Scientist: The target is the FaeA-like protein from Enterobacteriaceae: MHSRCDVYDKIIRFMEERNASVSPLKTREIADGCEMSVYLALYYLRELNRQHIVEPDRSGKGSAIYWHLVN

The starting nanobody, numbered sequentially along its chain, is: DVQLVESGGGLVQPGGSLRLSCAASGRTKYLRELGWFRQAPGKEREFIGAINTVSGSTYYALSEYGRFTISRDNSKNTLYLQMNSLRPEDTAVYYCAAAYLAGSSDPEGYNYWGQGTLVTVSS

Here is the predicted structure of the unmutated complex.
């Protein structure tokens, strides 16, 4: 049974495995890899952003949000 | 993975002092809070206090009354708990814990836990 704190570890591990400090990942990629909805992934990514663990990359065109791990 | 290893527990007389250490290793880069908990026999795990790994700010449960101090050696990933004026009711297993999200005093908010170190305060 996953607690809410376990979800943050899951997201961070997934992002580390894909070298997301160098190669940002879309919200959907993170959601699919962590087996959750895009809505929930976005919620958790915003919480990680407030903790300065991830940052959104909004430089691309269109609506996709990319996320990188803070160095 | 993250490993947390407590040390420094032992037998101490009432009024004495003891310094606990917690060595953190592994994937520690994104941990934002390091905290201390304790569990006395037959009781629930109790929050003592925590330090924010970015700001260095500490906060404590109100019940400790300023007898305990949390500090950190950033160069060695070591967390400390300095305990002064110890009393028999401080007897417990003391746990180091780490979290990705700062601001939690709830055990469920902590991702990683040490094995614990026993502190016995007895005359």
């Amino acid at each position: 049974m996953h607690s809410r704190c376990d979800v943050y570890d899951k997201i961070i591990r997934f992002m580390e495995e894909r070298n997301a400090s160098v190669s940002p990942l879309k919200t959907r990629e993170i959601a699919d890899g962590c087996e959750m909805s895009v809505y929930l992934a976005l919620y958790y990514l915003r919480e990680l952003n407030r903790q300065h663990i991830v940052e959104p990359d909004r430089s691309g065109k269109g609506s996709a949000i990319y996320w990188h791990l803070v160095n | 993975d993250v490993q947390l290893v407590e040390s420094g527990g032992g037998l101490v007389q009432p009024g004495g002092s003891l310094r606990l250490s917690c060595a953190a290793s592994g994937r520690t880069k994104y941990l934002r809070e390091l905290g201390w908990f304790r569990q006395a026999p037959g009781k629930e795990r109790e929050f003592i206090g925590a330090i924010n790994t970015v700001s260095g700010s500490t906060y404590y449960a109100l019940s400790e009354y300023g007898r305990f101090t949390i500090s950190r050696d950033n160069s060695k990933n070591t967390l400390y708990l300095q305990m002064n004026s110890l009393r028999p009711e401080d007897t417990a297993v003391y746990y180091c814990a780490a979290a990705y999200l700062a601001g939690s005093s709830d055990p469920e908010g902590y991702n990683y836990w040490g094995q614990g170190t026993l502190v016995t305060v007895s005359s």

Every structure and binding effect here is computed rather than measured. What happens in the first round, with Y100W+L101I?

Colleague: Both sit in the binder's CDR3. Tyr100 lies against the target's Tyr8, Asp9, Ile12 and Ile53 and hydrogen-bonds to Asp9, while Leu101 touches Tyr8 and Gln51. The pair ranks higher and becomes the running best. Trp100 keeps the tyrosine's contacts except Ile53, Ile101 also reaches the target's Glu47, and the binder's Tyr30 loses touch with Ile12. The broader ring may cover the target helix better, but neither edit is tested alone.

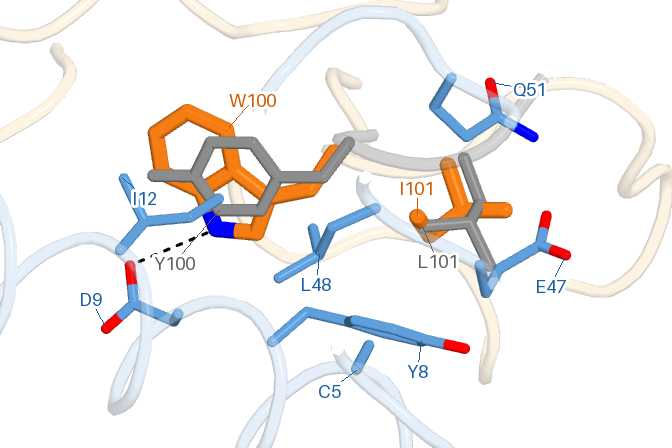
Y100W+L101I, with old side chains in gray, new ones in orange, and target residues including Tyr8, Asp9, Ile12 and Gln51 in blue. Here and below, any dashes link polar atoms that lie close in one sampled model; the description keeps to bonds found in a majority of the models.

Scientist: What about E33Q, in CDR1?

Colleague: Glu33 has no lasting contact with the target. Predicted affinity is higher with glutamine, so the edit is carried forward. Gln33 makes no steady contact either, so contacts don't explain the gain. Removing a negative charge may suit a site that includes the target's acidic Asp9 and Glu16.

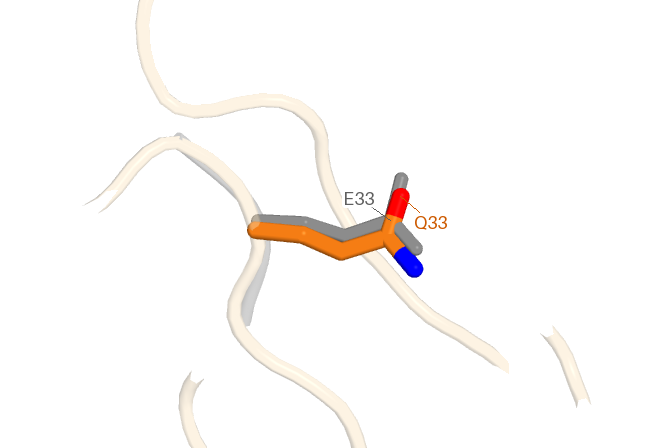
E33Q, with no target residue close enough to be drawn.

Scientist: And G56S?

Colleague: Gly56, in CDR2, does not engage the target. The design ranks about the same, so glycine stays. Serine's hydroxyl finds no steady partner on the target.

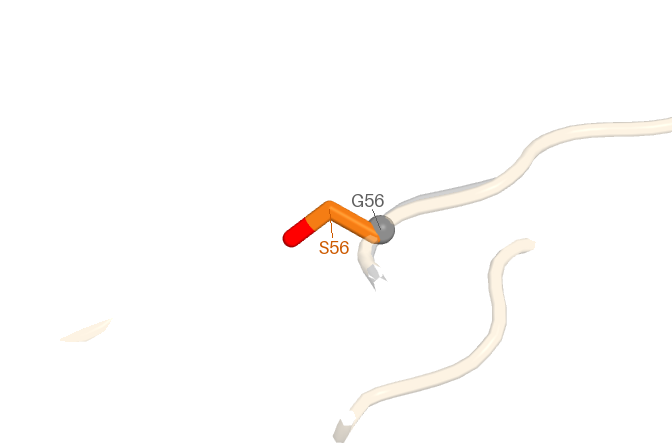
G56S, with no target residue near enough to show.

Scientist: What does Y30W do?

Colleague: Tyr30, in CDR1, rests against the target's Glu16, Ile53 and Leu69 and hydrogen-bonds to the backbone of Val70. With tryptophan the design is far less likely to bind, by the model, and the edit is dropped. No reliable binding arrangement emerges. Perhaps the bulkier ring cannot reproduce tyrosine's fit and hydrogen bond.

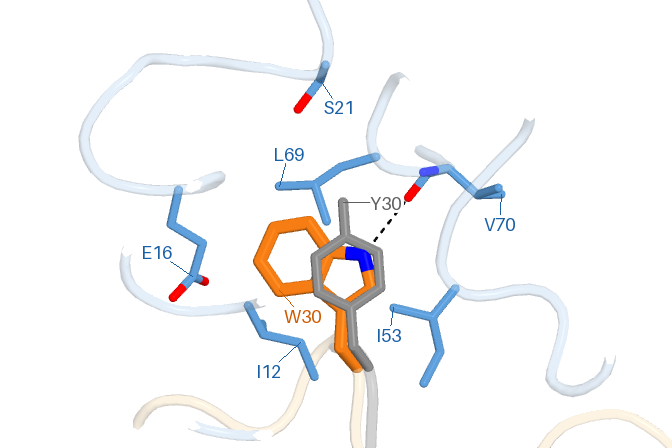
Y30W beside the target's Ile12, Glu16, Ile53, Leu69 and Val70.

Scientist: How does Y110F fare?

Colleague: Tyr110, in CDR3, only grazes the target's Cys5. Predicted affinity is essentially unchanged, and the running best keeps tyrosine. Phenylalanine brushes Cys5 just as lightly, suggesting that the hydroxyl contributes little.

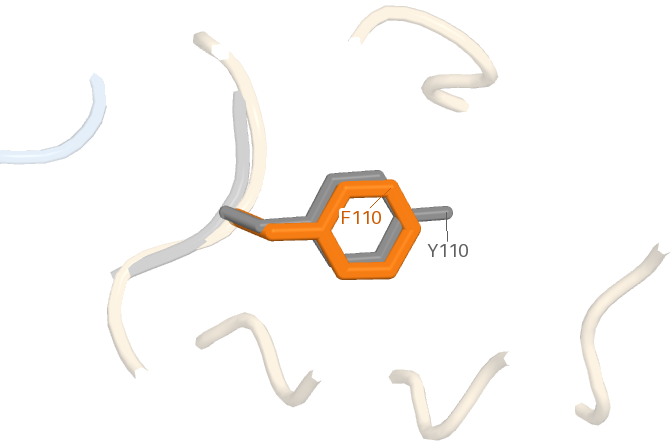
Y110F, with no target residue close enough to appear.

Scientist: What about R32L?

Colleague: Arg32, in CDR1, hydrogen-bonds to the target's backbone at Gln51 and His52 and leans on Ile53. Leucine ranks far lower and is not kept. The model cannot place this binder with confidence. Leucine's side chain donates no hydrogen bonds, which probably costs it the hold on that backbone.

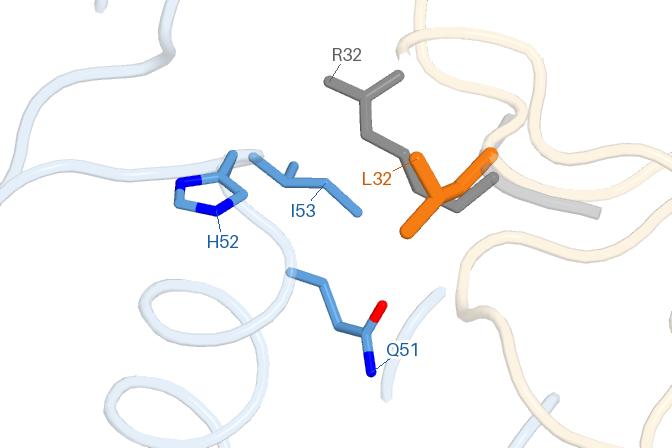
R32L beside the target's Gln51, His52 and Ile53.

Scientist: And R32T+Y110W?

Colleague: This replaces the same backbone-binding arginine, along with the tyrosine that skims the target's Cys5. The pair is predicted to bind much more weakly and is discarded. There is no dependable structure to inspect. Threonine may be too short to stand in for arginine, though the tryptophan could also contribute.

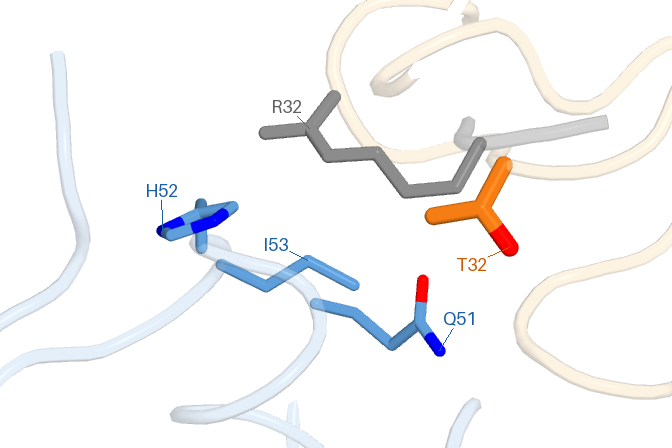
R32T with the target's Gln51, His52 and Ile53.

Scientist: What comes of R32N+Y110I?

Colleague: Again the starting contacts are Arg32 with the target's Gln51, His52 and Ile53, and Tyr110 faintly with Cys5. The design ranks far worse, so neither edit stays. Asn32 hydrogen-bonds to Gln51's backbone and side chain and still touches Ile53, but misses His52. Ile110 remains marginal. The lost His52 bond is a plausible cause, although this round cannot separate the edits.

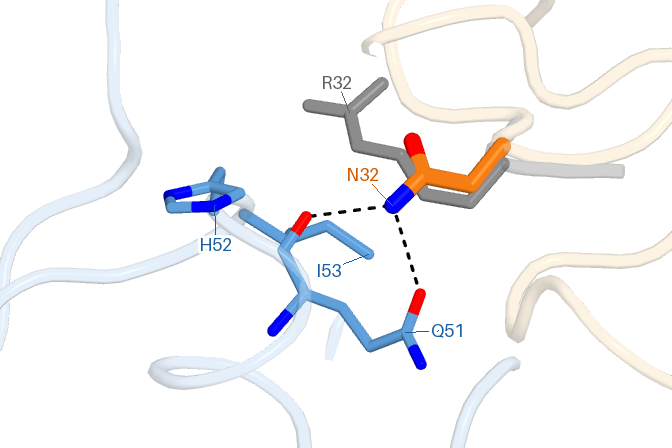
R32N near the target's Gln51, His52 and Ile53.

Scientist: How about R27H+A102T?

Colleague: Arg27, in CDR1, forms salt bridges with the target's Asp9 and Glu16 and lies against Arg13 despite their like charges. Ala102, in CDR3, hydrogen-bonds through its backbone to the target's Gln51. Predicted affinity is far lower, and both edits are dropped. The binder's placement becomes uncertain. Histidine, shorter and mostly neutral, probably cannot sustain the salt bridges, but threonine's share is unknown.

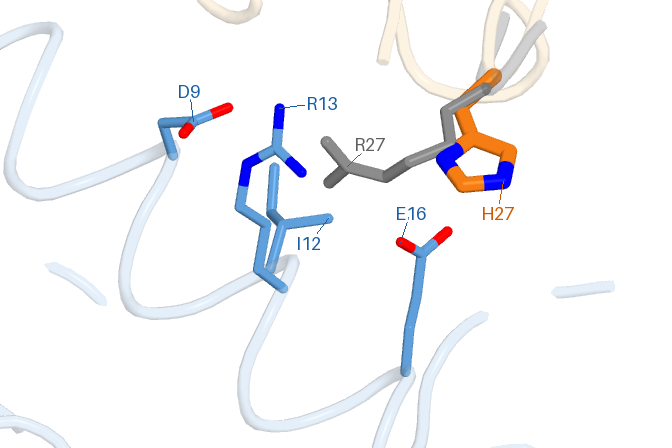
R27H among the target's Asp9, Ile12, Arg13 and Glu16.

Scientist: What happens with W100Y+I101L?

Colleague: That restores the starting residues here while keeping Gln33. Trp100 covers the target's Tyr8, Asp9 and Ile12 and hydrogen-bonds to Asp9, while Ile101 meets Tyr8 and Gln51. The reversal ranks far lower, so the running best stands. Tyr100 and Leu101 keep those same partners, and the binder's Tyr30 regains Ile12, so the contacts don't explain the drop. Closeness of fit may be what differs.

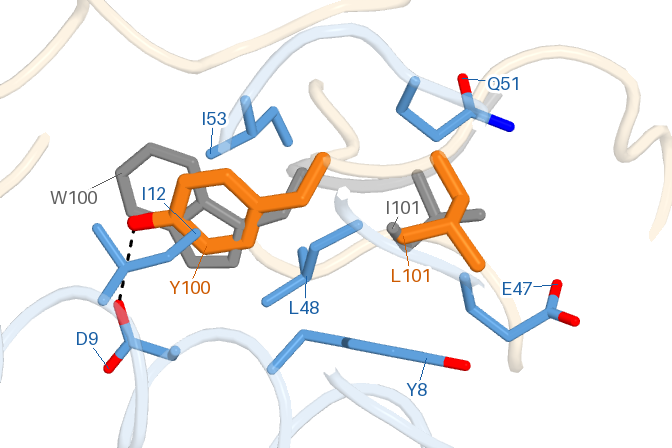
W100Y+I101L with target residues including Tyr8, Asp9, Ile12 and Gln51.

Scientist: And R32N by itself?

Colleague: Arg32 spans the target's backbone at Gln51 and His52, beside Ile53. With asparagine the design is predicted to bind far more weakly, and arginine stays. Asn32 again holds Gln51 and Ile53 but not His52, so this edit does harm without Y110I. Given leucine and threonine too, the site seems to need arginine's reach and hydrogen-bond donors, and perhaps its charge.

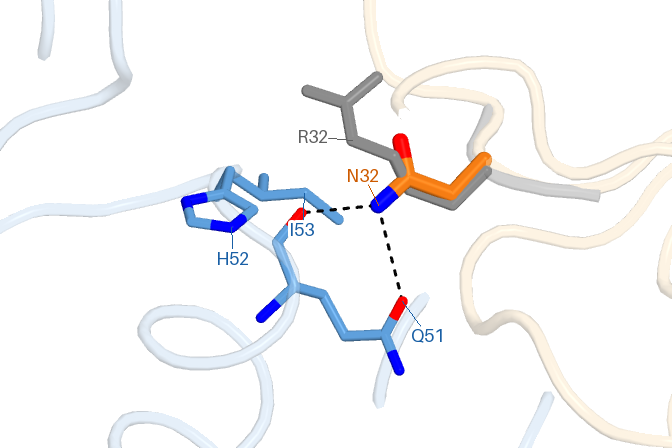
R32N alongside the target's Gln51, His52 and Ile53.

Scientist: What does N111K do?

Colleague: Asn111, in CDR3, touches the target's Cys5 and hydrogen-bonds to its backbone. Lysine ranks better and joins the running best. It gives up that hydrogen bond, but lies along the target's Cys5 and Asp9 and forms a salt bridge with Asp6. A long, positive side chain likely suits this acidic stretch of helix.

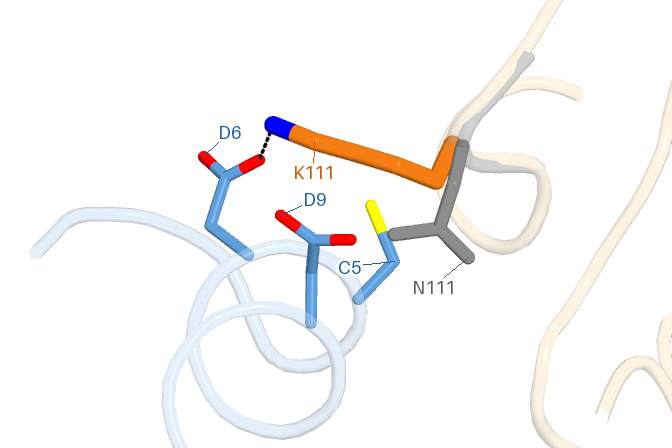
N111K beside the target's Cys5, Asp6 and Asp9.

Scientist: How does Y30M+E108L fare?

Colleague: Tyr30 now nestles among the target's Ile12, Glu16, Ile53, Leu69 and Val70, still bonded to Val70's backbone. Glu108, in CDR3, hardly reaches the target's Cys5. By the model, this design is much less likely to bind, and it is set aside. Met30 loses Ile12 and Val70, hydrogen bond included, while Leu108 only brushes the target's Ser3 and Cys5. The binder's Arg27 also stops resting on Arg13. Losing tyrosine's ring and hydroxyl seems the likelier cause, though neither edit is isolated.

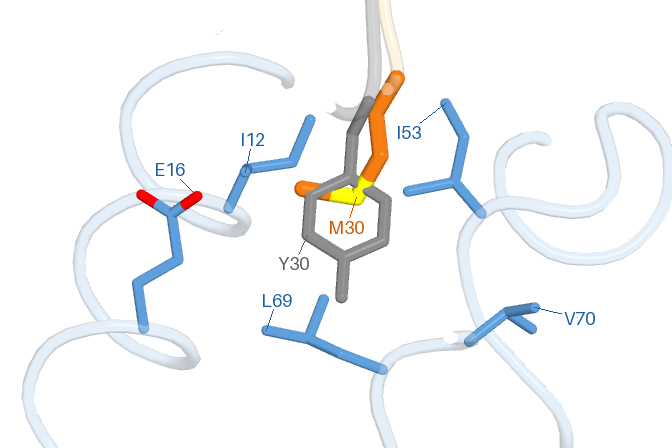
Y30M among the target's Ile12, Glu16, Ile53, Leu69 and Val70.

Scientist: What about W100I+K111A?

Colleague: Trp100 sits on the target's Tyr8, Asp9 and Ile12, hydrogen-bonded to Asp9, and Lys111 touches Cys5 and Asp9 and pairs with Asp6. Together the edits rank far worse and are not kept. Ile100 keeps its neighbors without the hydrogen bond, Ala111 touches only Cys5, and the binder's Tyr30 loses its bond to Val70. Any of these polar losses could contribute.

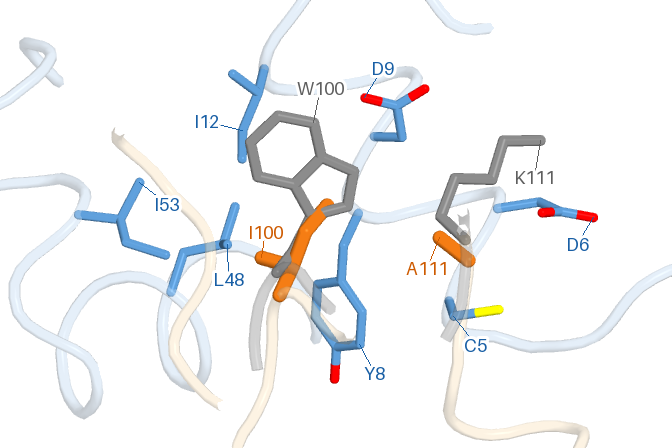
W100I+K111A with target residues including Cys5, Asp6, Tyr8, Asp9 and Ile12.

Scientist: And W100R?

Colleague: Tryptophan offers both a hydrogen bond to the target's Asp9 and a broad face against Tyr8 and Ile12. Predicted affinity is much lower with arginine, so tryptophan remains. Arg100 forms a salt bridge with Asp9 and touches Ile12, but loses Tyr8. Elsewhere, the binder's Lys29 and Tyr112 settle against the target's Asn71 and Asp9, respectively. A charge pair apparently cannot make up for the large ring.

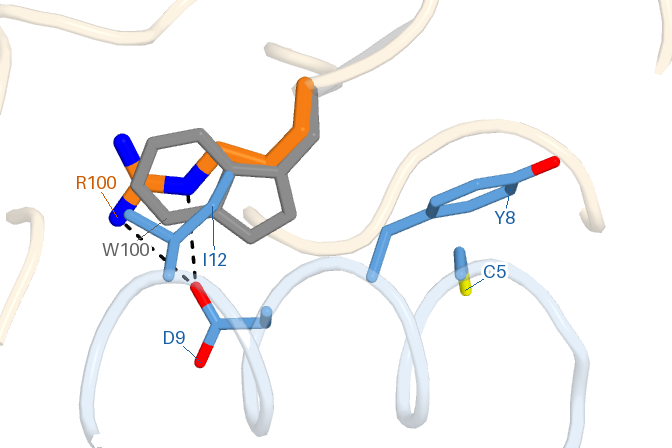
W100R beside the target's Cys5, Tyr8, Asp9 and Ile12.

Scientist: What comes of W100Y+A102G?

Colleague: Trp100 starts with those same helix contacts, and Ala102's backbone bonds to the target's Gln51. This pair ranks far lower, leaving the running best unchanged. Both new residues preserve the contacts, and the binder's Lys29 gains Asn71, so contacts alone give no explanation. A smaller ring, a loop loosened by glycine, or both could be responsible.

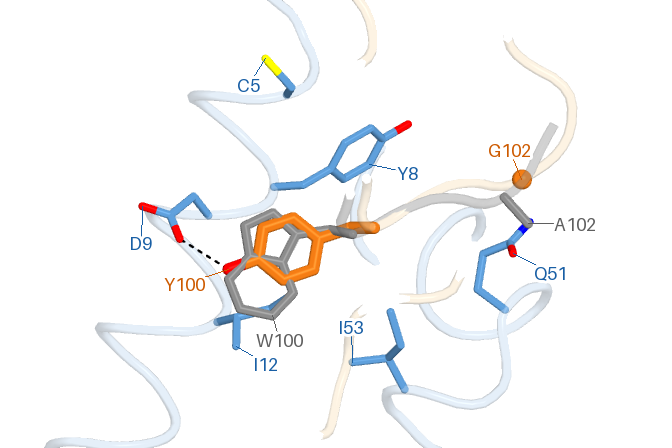
W100Y+A102G with target residues including Tyr8, Asp9, Ile12 and Gln51.

Scientist: How about W100L?

Colleague: This replaces the ring lying over the target's Tyr8, Asp9 and Ile12 and bonding to Asp9. The design is predicted to bind far more weakly, and the edit is dropped. Leu100 touches the same residues without the hydrogen bond. The binder's Tyr30 trades its bond to Val70 for one to Glu16, and Lys111 gains a salt bridge with Asp9. Across the variants, tryptophan's large flat surface combined with a donor seems to be what counts.

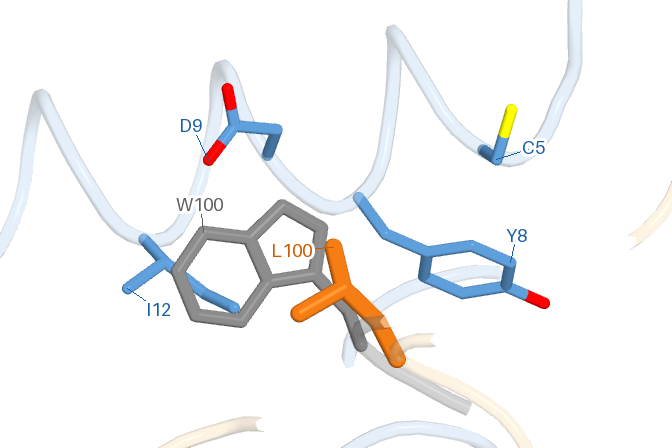
W100L near the target's Cys5, Tyr8, Asp9 and Ile12.

Scientist: And Y30V?

Colleague: Tyr30 lies among the target's Ile12, Glu16, Ile53, Leu69 and Val70, bonding to Val70's backbone. Valine ranks far worse and is not adopted. The model settles on no trustworthy complex. Valine is probably too short to fill the space, and its side chain cannot make the hydrogen bond.

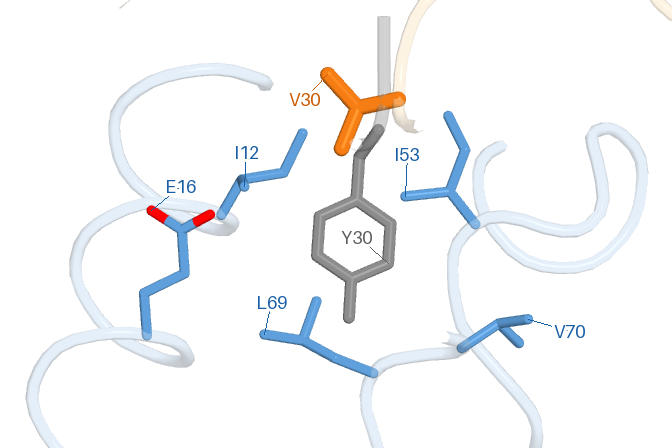
Y30V with the target's Ile12, Glu16, Ile53, Leu69 and Val70.

Scientist: Which design is best overall?

Colleague: The one carrying E33Q+Y100W+L101I+N111K. It ranks far higher than the start, and its interface is predicted with confidence. Its sequence is: DVQLVESGGGLVQPGGSLRLSCAASGRTKYLRQLGWFRQAPGKEREFIGAINTVSGSTYYALSEYGRFTISRDNSKNTLYLQMNSLRPEDTAVYYCAAAWIAGSSDPEGYKYWGQGTLVTVSS

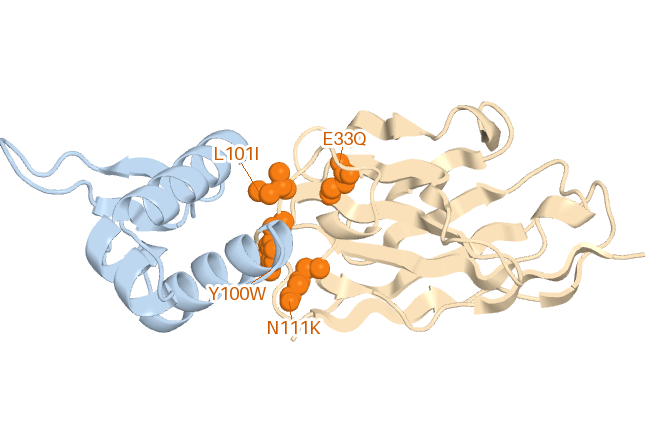
The whole final complex, with the target in pale blue, the binder in pale orange, and side chains that differ from the start as orange spheres.

Scientist: So what does this target want from a binder?

Colleague: The predictions favor an interface carried by CDR1 and CDR3. In CDR3, that means tryptophan at 100, covering the target's Tyr8 and Ile12 while bonding to Asp9, and lysine at 111, reaching Asp6. The binder's Ile101 and Ala102 meet the target's Gln51, though neither is tested alone.

In CDR1, they favor tyrosine at 30, with its ring by the target's Ile53 and Leu69 and a bond to Val70's backbone, and arginine at 32, long enough to bond to the backbone of both Gln51 and His52. The binder's Arg27 probably helps by pairing with Asp9 and Glu16, and neutral glutamine is preferred to glutamate at 33.

The modest edits at binder positions 56 and 110 make little difference. The predictions argue against swapping the aromatic residues at 30 and 100 for aliphatic ones, putting arginine at 100, enlarging Tyr30 or shortening Arg32, even when the replacement touches much the same target residues.